# Interface substitutions in a minibinder against a YcfA family protein

A helical histidine stood out at the modelled binding site on the YcfA family protein of Micavibrio aeruginosavorus. The starting design, a 77-residue minibinder, surrounded it with aromatic, aliphatic and basic side chains. All structures and outcomes described here were computed, and none rests on a binding measurement.

Target sequence: MPTLKHNDMVDILTHDGWKCVGQTGSHEQFKHDAKPNVVTVTNHGPKDIPCGTVRSILKTAGLDNVLKQLQHGASIKQLSKQMAKEMRAHLA

Starting binder sequence: STVERLRELLDKHTPFSARMMLVESRDWLAKKVLPKLSKEERRQFKEAIKDYGRKNPGYEKLFGDFADELMEKYENQ

Predicted complex (target, then binder):
């Protein structure tokens, strides 16, 4: 599984529609308009997020499919390029 | 039709992946796809995106807002 940093996790969450609604120190809290959970992400700066923490955040956010894709070696940047290419191929 | 291909493509994907495809393609859709459609087809294109959001619980606003913003972008260029 490729390593994720704080900004990578925030990008995933915001892409799914989660919004940062507050923070206490380094603990940032995210809510989704239609999901009941609050997801807390701790900002450790440029450090890698431990793999167990990545798994926990993505499962709490209901993003098991994203976790599966990351476990198969995709980076978020590679995934976004692949998705744009698929759209163009399908609609061109 | 382009609209039918869009519906087919979105239906193959989770809301996360469908949103990623749409967001990453926003400029291309507005500049290269929408201008080739009739007014009625553009309306249907917008509705296809909104329909996807409605049938995925929790995602209606996310996809609805994107559909509205995409049409606005097309209209303002």
């Amino acid at each position: 599984m490729p390593t994720l940093k704080h900004n990578d996790m925030v990008d995933i969450l915001t892409h799914d529609g989660w919004k940062c609604v507050g923070q206490t120190g380094s603990h940032e809290q995210f809510k989704h308009d239609a999901k009941p959970n609050v997801v807390t992400v701790t900002n450790h700066g440029p450090k890698d997020i431990p793999c167990g923490t990545v798994r926990s955040i993505l499962k709490t956010a209901g993003l098991d499919n994203v976790l599966k894709q990351l476990q198969h070696g995709a980076s978020i940047k590679q995934l976004s390029k692949q998705m744009a290419k698929e759209m163009r191929a399908h609609l061109a | 039709s382009t609209v039918e291909r869009l519906r087919e493509l979105l239906d193959k994907h989770t809301p996360f992946s469908a949103r990623m495809m749409l967001v990453e393609s926003r400029d291309w859709l507005a500049k290269k796809v929408l201008p080739k459609l009739s007014k009625e087809e553009r309306r249907q294109f917008k509705e296809a995106i909104k329909d996807y959001g409605r049938k995925n619980p929790g995602y209606e606003k996310l996809f609805g807002d994107f559909a509205d913003e995409l049409m606005e972008k097309y209209e303002n260029q």

Each step made substitutions in the parent, the best binder design up to that point, and was compared with it.

## Step 1. Glu8Lys

Glu8Lys was predicted to be harmless but brought no gain, so the parent was kept. Glu8, in binder helix 1, had only grazed target His90, and lysine found no lasting partner. Such a peripheral position could plausibly take either charge.

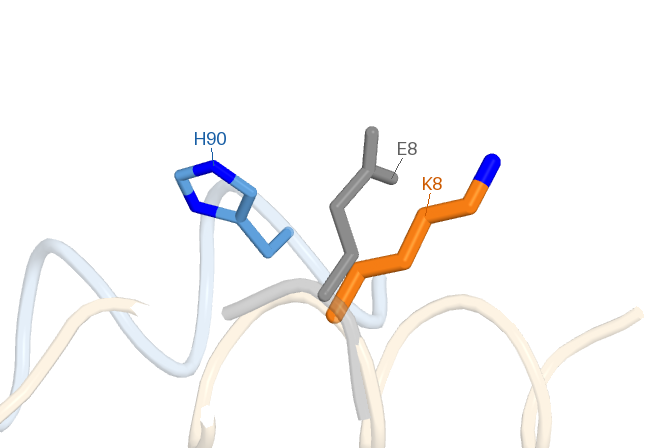
Glu8Lys near target His90, with the old side chain in gray, the new one in orange and the target in blue. In every panel, a dashed line is a polar contact in that particular model; the description keeps to bonds found in a majority of the models.

## Step 2. Arg5Ile/Leu9Ile

The calculation was indifferent to Arg5Ile/Leu9Ile, and the pair was dropped. In binder helix 1, position 5 exchanged hydrogen bonding with target His90 for packing against His90 and Leu91. Binder Ile9 still met target His90 but lost Glu86 and Met87. New packing, including some from binder helix 2, may have offset the losses.

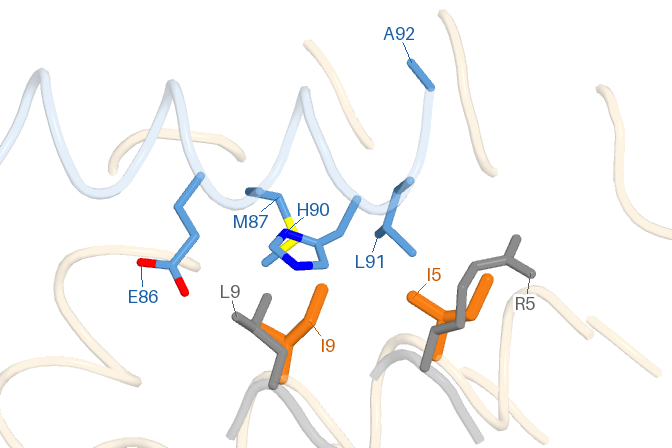
Arg5Ile/Leu9Ile with target Glu86, Met87, His90 and Leu91.

## Step 3. Arg5Gln

Arg5Gln left the prediction essentially unchanged and was not adopted here. Arginine's hydrogen bond to the backbone of target His90 disappeared, while the bond from the binder's own backbone to His90 persisted. The long, charged side chain therefore seemed dispensable.

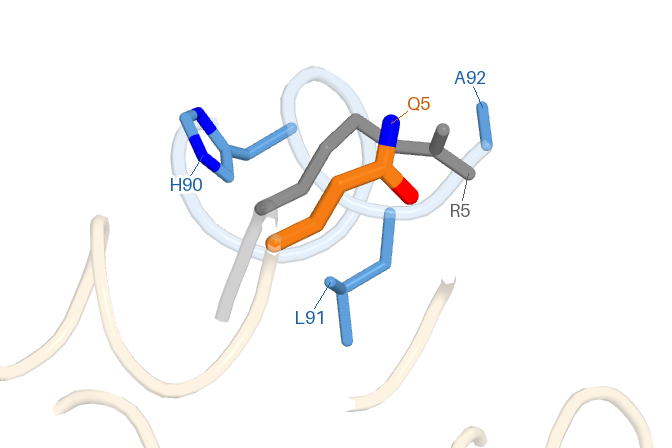
Arg5Gln with target His90, Leu91 and Ala92.

## Step 4. Arg5Met/Phe16Pro

Arg5Met/Phe16Pro was strongly disfavored by the calculation and was discarded. The variant could not be placed reliably on the target. In the parent, Phe16 of helix 2 lay against target Ile12, His15, Asp16 and Val66. Proline lacks both that aromatic surface and a backbone amide hydrogen, making it the likelier cause, although neither substitution was tested alone.

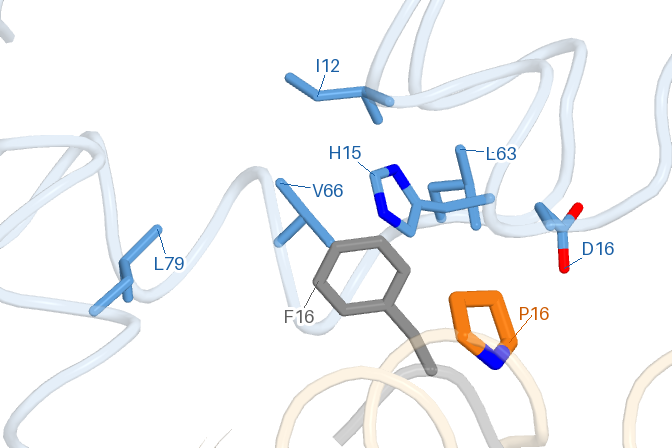
Phe16Pro with target Ile12, His15, Asp16 and Val66.

## Step 5. Gly58Arg/Lys61Leu

With Gly58Arg/Lys61Leu the modelled interface neither improved nor deteriorated, and the parent stood. Arg58 reached from a binder loop to target Ala34, which glycine had scarcely met. Leu61 in binder helix 4, like the lysine before it, only brushed target Asp33.

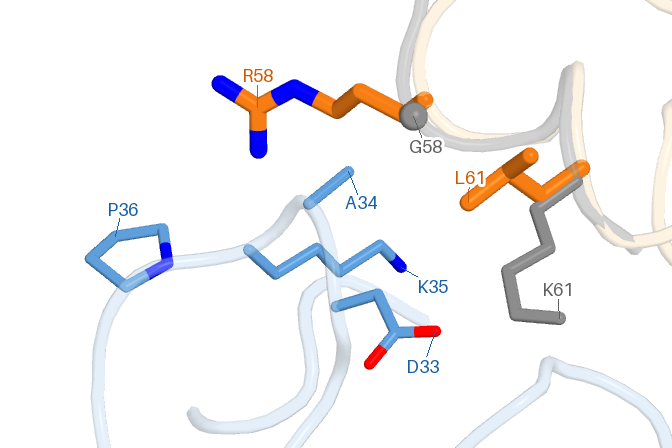
Gly58Arg/Lys61Leu with target Asp33, Ala34, Lys35 and Pro36.

## Step 6. Phe45Ile

Phe45Ile was neutral in the calculation and was not retained. Phe45, in binder helix 3, had rested against target Leu91, whereas the smaller isoleucine kept no stable contact. The loss may have mattered little because binder Leu6 and Trp28 also covered that leucine.

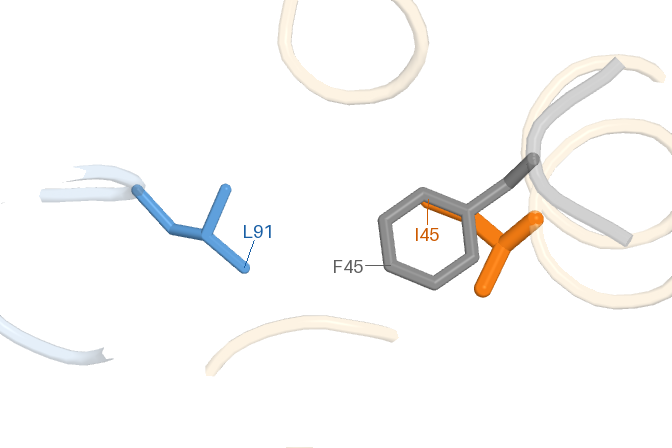
Phe45Ile beside target Leu91.

## Step 7. Leu6Asn/Thr14Tyr

Leu6Asn/Thr14Tyr was predicted to be very harmful and was rejected. No dependable model of the complex emerged. Leu6 of binder helix 1 had packed against target Met87 and Leu91, a nonpolar surface poorly suited to asparagine. Binder Thr14 lay in a loop just beside target Asn65, where tyrosine may have been too bulky. Either substitution, or both, could have been responsible.

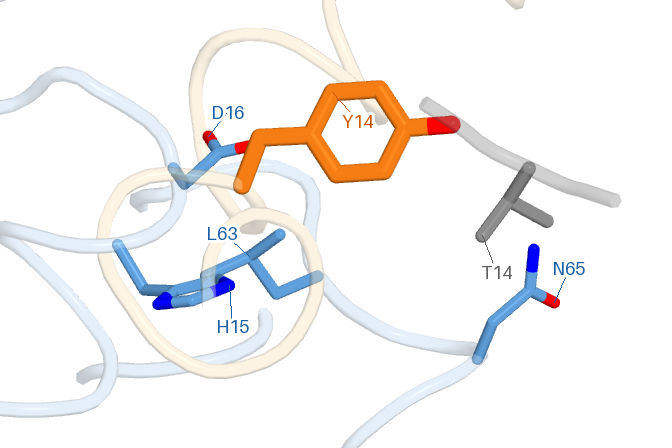
Thr14Tyr, laid onto the parent's pose, with target His15, Asp16, Leu63 and Asn65.

## Step 8. Ser25Gly

Ser25Gly made no appreciable difference to the prediction and was set aside. Ser25 of binder helix 2 had packed against target Met87, while glycine only skimmed Ala84 and Met87. Binder Leu6 and Leu22 also lost that methionine, but binder Leu29 gained it, perhaps in compensation.

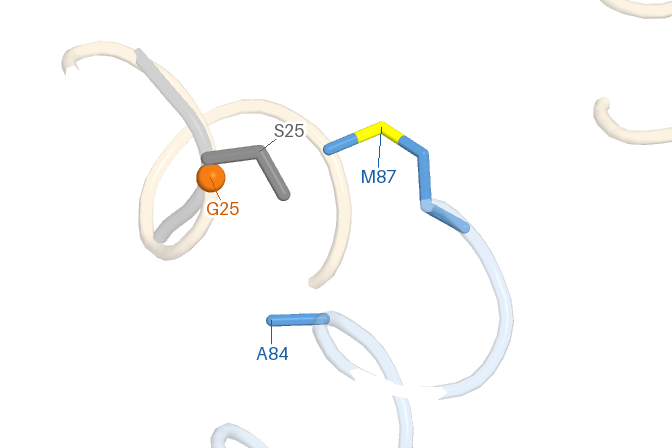
Ser25Gly with target Ala84 and Met87.

## Step 9. Phe16Trp

The calculation favored Phe16Trp, and this variant became the parent. Tryptophan preserved the contacts with target Ile12, His15, Asp16 and Val66 and extended to Leu63 and Leu79. Its side chain also hydrogen-bonded to the backbone of target Ile12, and its backbone to target His15. The larger indole probably filled this largely nonpolar pocket better, while supplying an NH donor that phenylalanine lacks.

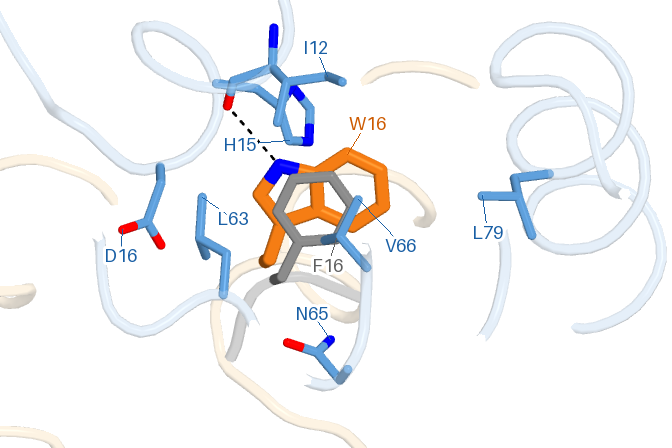
Phe16Trp with target Ile12, His15, Asp16, Leu63, Val66 and Leu79.

## Step 10. Leu62Val

The modelled interface deteriorated with Leu62Val, so leucine stayed. In the parent, Leu62 of helix 4 lay against target Asp16, whereas valine made only glancing contact with Asp16 and Gly17. Its shorter side chain probably could not span the gap, and β-branching is also less suited to a helix.

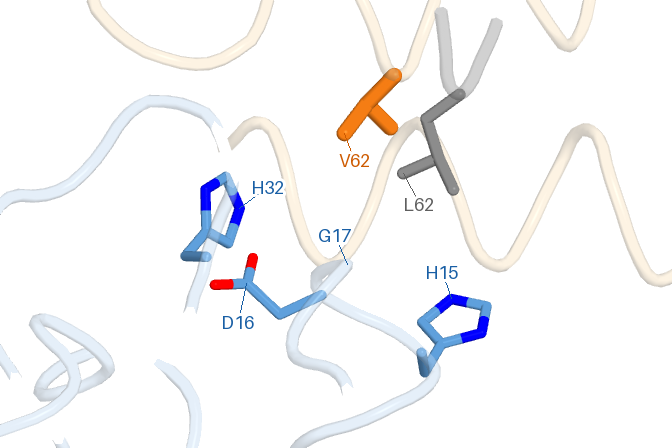
Leu62Val with target His15, Asp16, Gly17 and His32.

## Step 11. Arg19Leu

Arg19Leu was heavily disfavored by the calculation and was not kept. Arg19, in binder helix 2, had both hydrogen-bonded to and packed against target His15. Leucine, shorter and without a side-chain donor, hardly reached it. Hydrogen bonds from binder Met20 to target His15 and from binder Tyr59 to target Lys35 also vanished, suggesting that arginine supported a wider polar network.

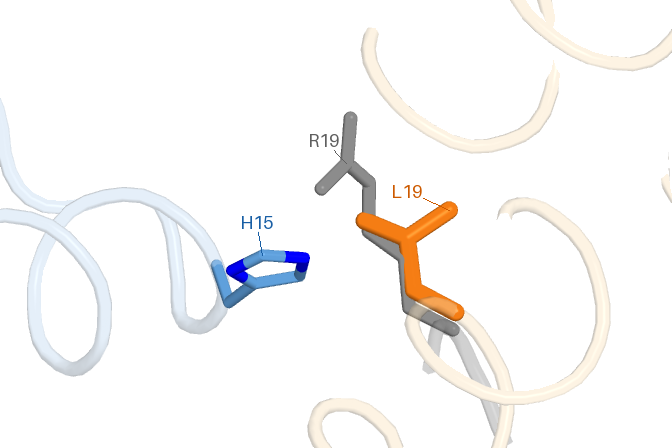
Arg19Leu beside target His15.

## Step 12. Trp16Lys

With Trp16Lys the modelled interface deteriorated sharply, and tryptophan was retained. The binder no longer had a reliable placement, so lysine's contacts could not be assigned. A flexible, charged side chain was presumably a poor replacement for an indole among target Ile12, Leu63, Val66 and Leu79, even with Asp16 nearby.

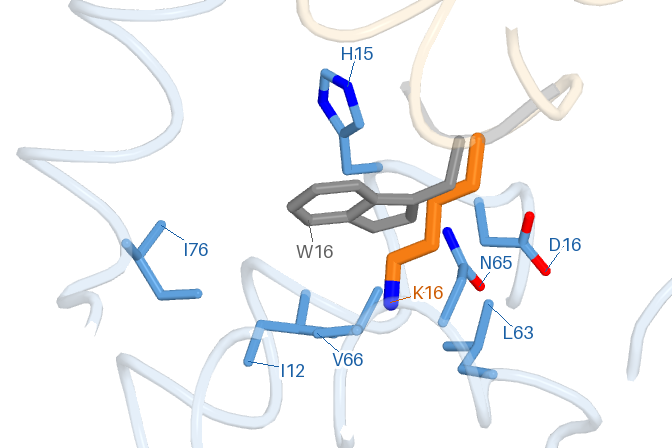
Trp16Lys, laid onto the parent's pose, with target Ile12, His15, Asp16, Leu63 and Val66.

## Step 13. Leu22Met/Glu24Asp

Leu22Met/Glu24Asp was predicted to be harmful and was dropped. In binder helix 2, Met22 maintained the contact with target Met87, and Asp24 replaced packing against target Ser80 with a hydrogen bond. These local contacts did not explain the result. Losses elsewhere, including the backbone hydrogen bond from binder Met20 to target His15, suggested a shift in fit that could not be assigned to either substitution.

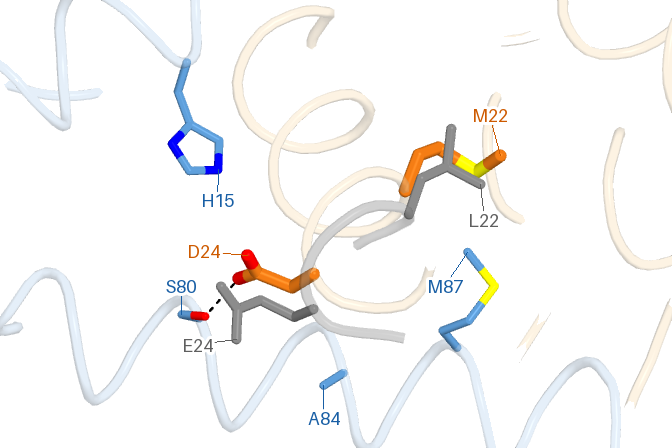
Leu22Met/Glu24Asp with target His15, Ser80, Ala84 and Met87.

## Step 14. Leu9Ile/Trp16Leu

The calculation disfavored Leu9Ile/Trp16Leu, leaving the parent in place. Binder Ile9 kept the same partners as leucine. Binder Leu16 still packed in the pocket but lost target Ile12, including the hydrogen bond, and Leu79. Removal of the indole was thus the more plausible cause, though the paired change did not prove it.

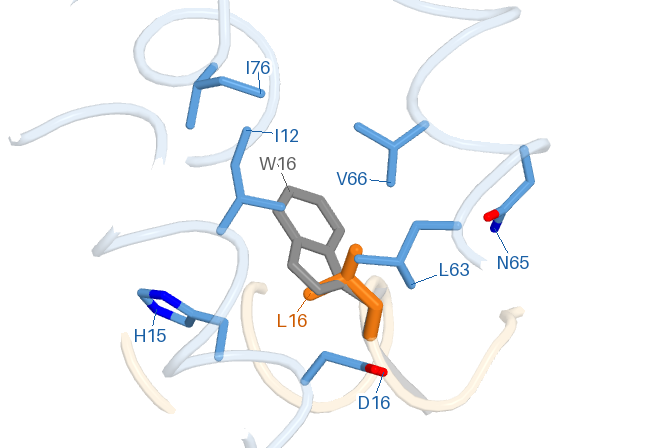
Trp16Leu with target Ile12, His15, Asp16, Leu63 and Val66.

## Step 15. Arg5Gln/Ser25Asn

Arg5Gln/Ser25Asn was predicted to be helpful, and both substitutions were carried forward. Binder Gln5 kept its backbone hydrogen bond to target His90. Binder Asn25 packed against target Ala84 and Met87 and hydrogen-bonded to the Ala84 backbone and to Arg88, consistent with an amide's ability to both donate and accept. Since Arg5Gln alone had been neutral in an earlier parent, Asn25 probably supplied the gain.

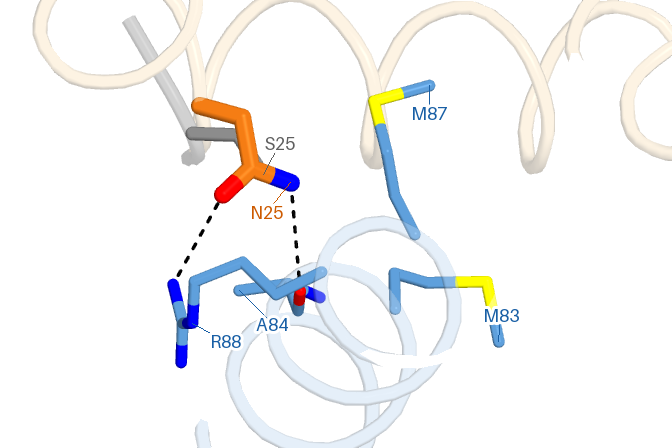
Ser25Asn with target Met83, Ala84, Met87 and Arg88.

## Step 16. Gly58Phe

The modelled interface improved with Gly58Phe, which was incorporated into the parent. Glycine had only skirted target His32 and Ala34, whereas phenylalanine lay against Ala34 and Lys35. Binder Tyr59 also gained packing against that lysine. Arg58, in the neutral pair of step 5, had packed only against target Ala34, so covering the lysine's aliphatic stem may have made the difference.

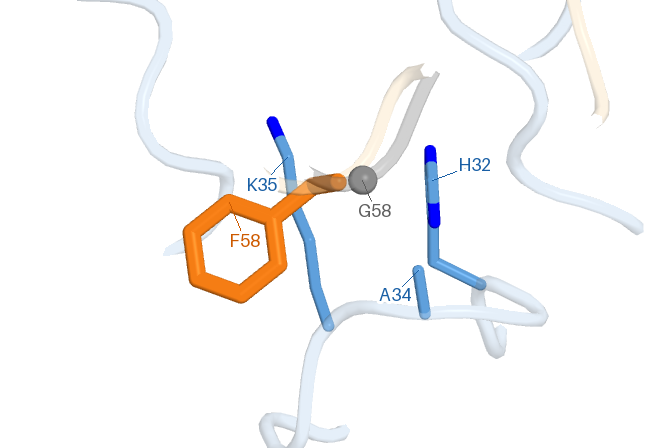
Gly58Phe with target His32, Ala34 and Lys35.

## Step 17. Thr14Ser

Thr14Ser was neither favored nor disfavored by the calculation, and threonine remained. Serine in this binder loop still touched target Asn65 but lost the hydrogen bond to it, and binder Trp16 lost contact with target Leu79. Neither interaction appeared essential.

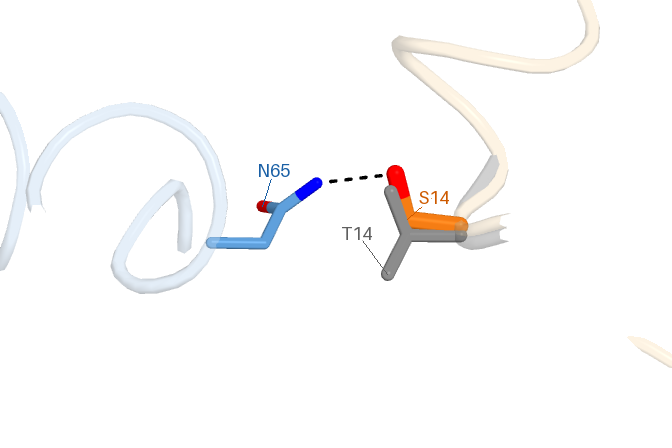
Thr14Ser beside target Asn65.

## Step 18. Glu24Ser

Glu24Ser was predicted to be harmless, without an advantage, and was not adopted. In binder helix 2, serine gave up glutamate's hydrogen bond to target Ser80 and most of its contact with Ala84. That bond may have added little over hydration by water.

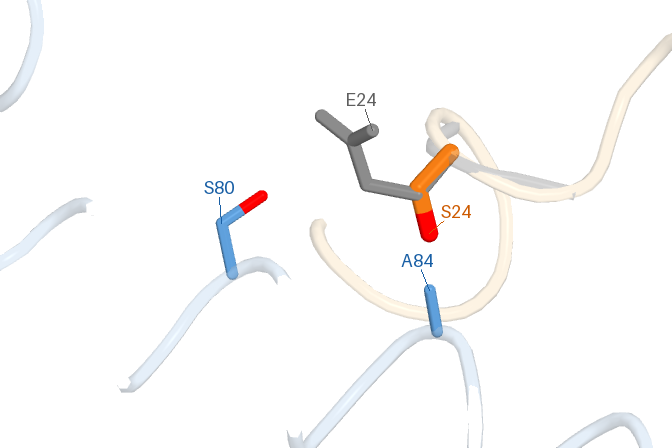
Glu24Ser with target Ser80 and Ala84.

## The final design and the target's preferences

The best design arose in step 16 and carried Arg5Gln/Phe16Trp/Ser25Asn/Gly58Phe. The calculation strongly favored it over the starting binder, and its interface was modelled with confidence.

Final binder sequence: STVEQLRELLDKHTPWSARMMLVENRDWLAKKVLPKLSKEERRQFKEAIKDYGRKNPFYEKLFGDFADELMEKYENQ

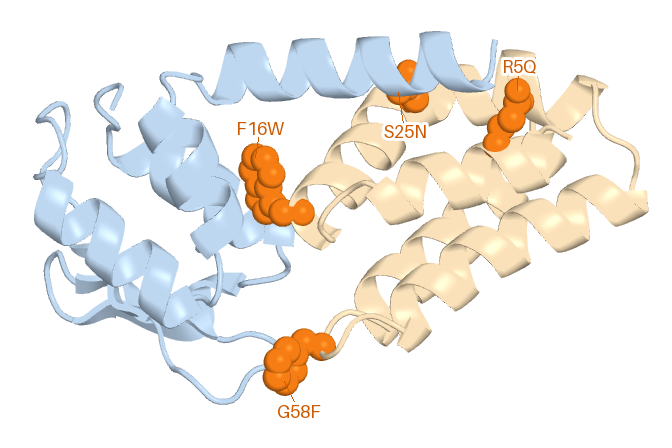
The whole final complex, with the target in pale blue, the binder in pale orange and the side chains that differ from the start as orange spheres.

The predictions favored a binder anchored around target His15. Binder position 16 did best with a large aromatic side chain bearing a donor for the target Ile12 backbone. Position 19 did better with arginine, which both packed against and hydrogen-bonded to the histidine, and position 62 with leucine, long enough to reach target Asp16. Beyond this core, the predictions favored an aromatic ring at binder position 58 against target Ala34 and Lys35, and probably a small amide at position 25 bridging target Ala84 and Arg88.

The substitutions to avoid, by these predictions, were lysine at binder position 16, leucine at 19 and valine at 62. Proline or leucine at 16, Leu6Asn/Thr14Tyr and Leu22Met/Glu24Asp also warranted caution, although they were disfavored in paired changes that left individual effects unresolved. Binder positions 5, 8, 45 and 61 each accepted a different side chain with little predicted effect.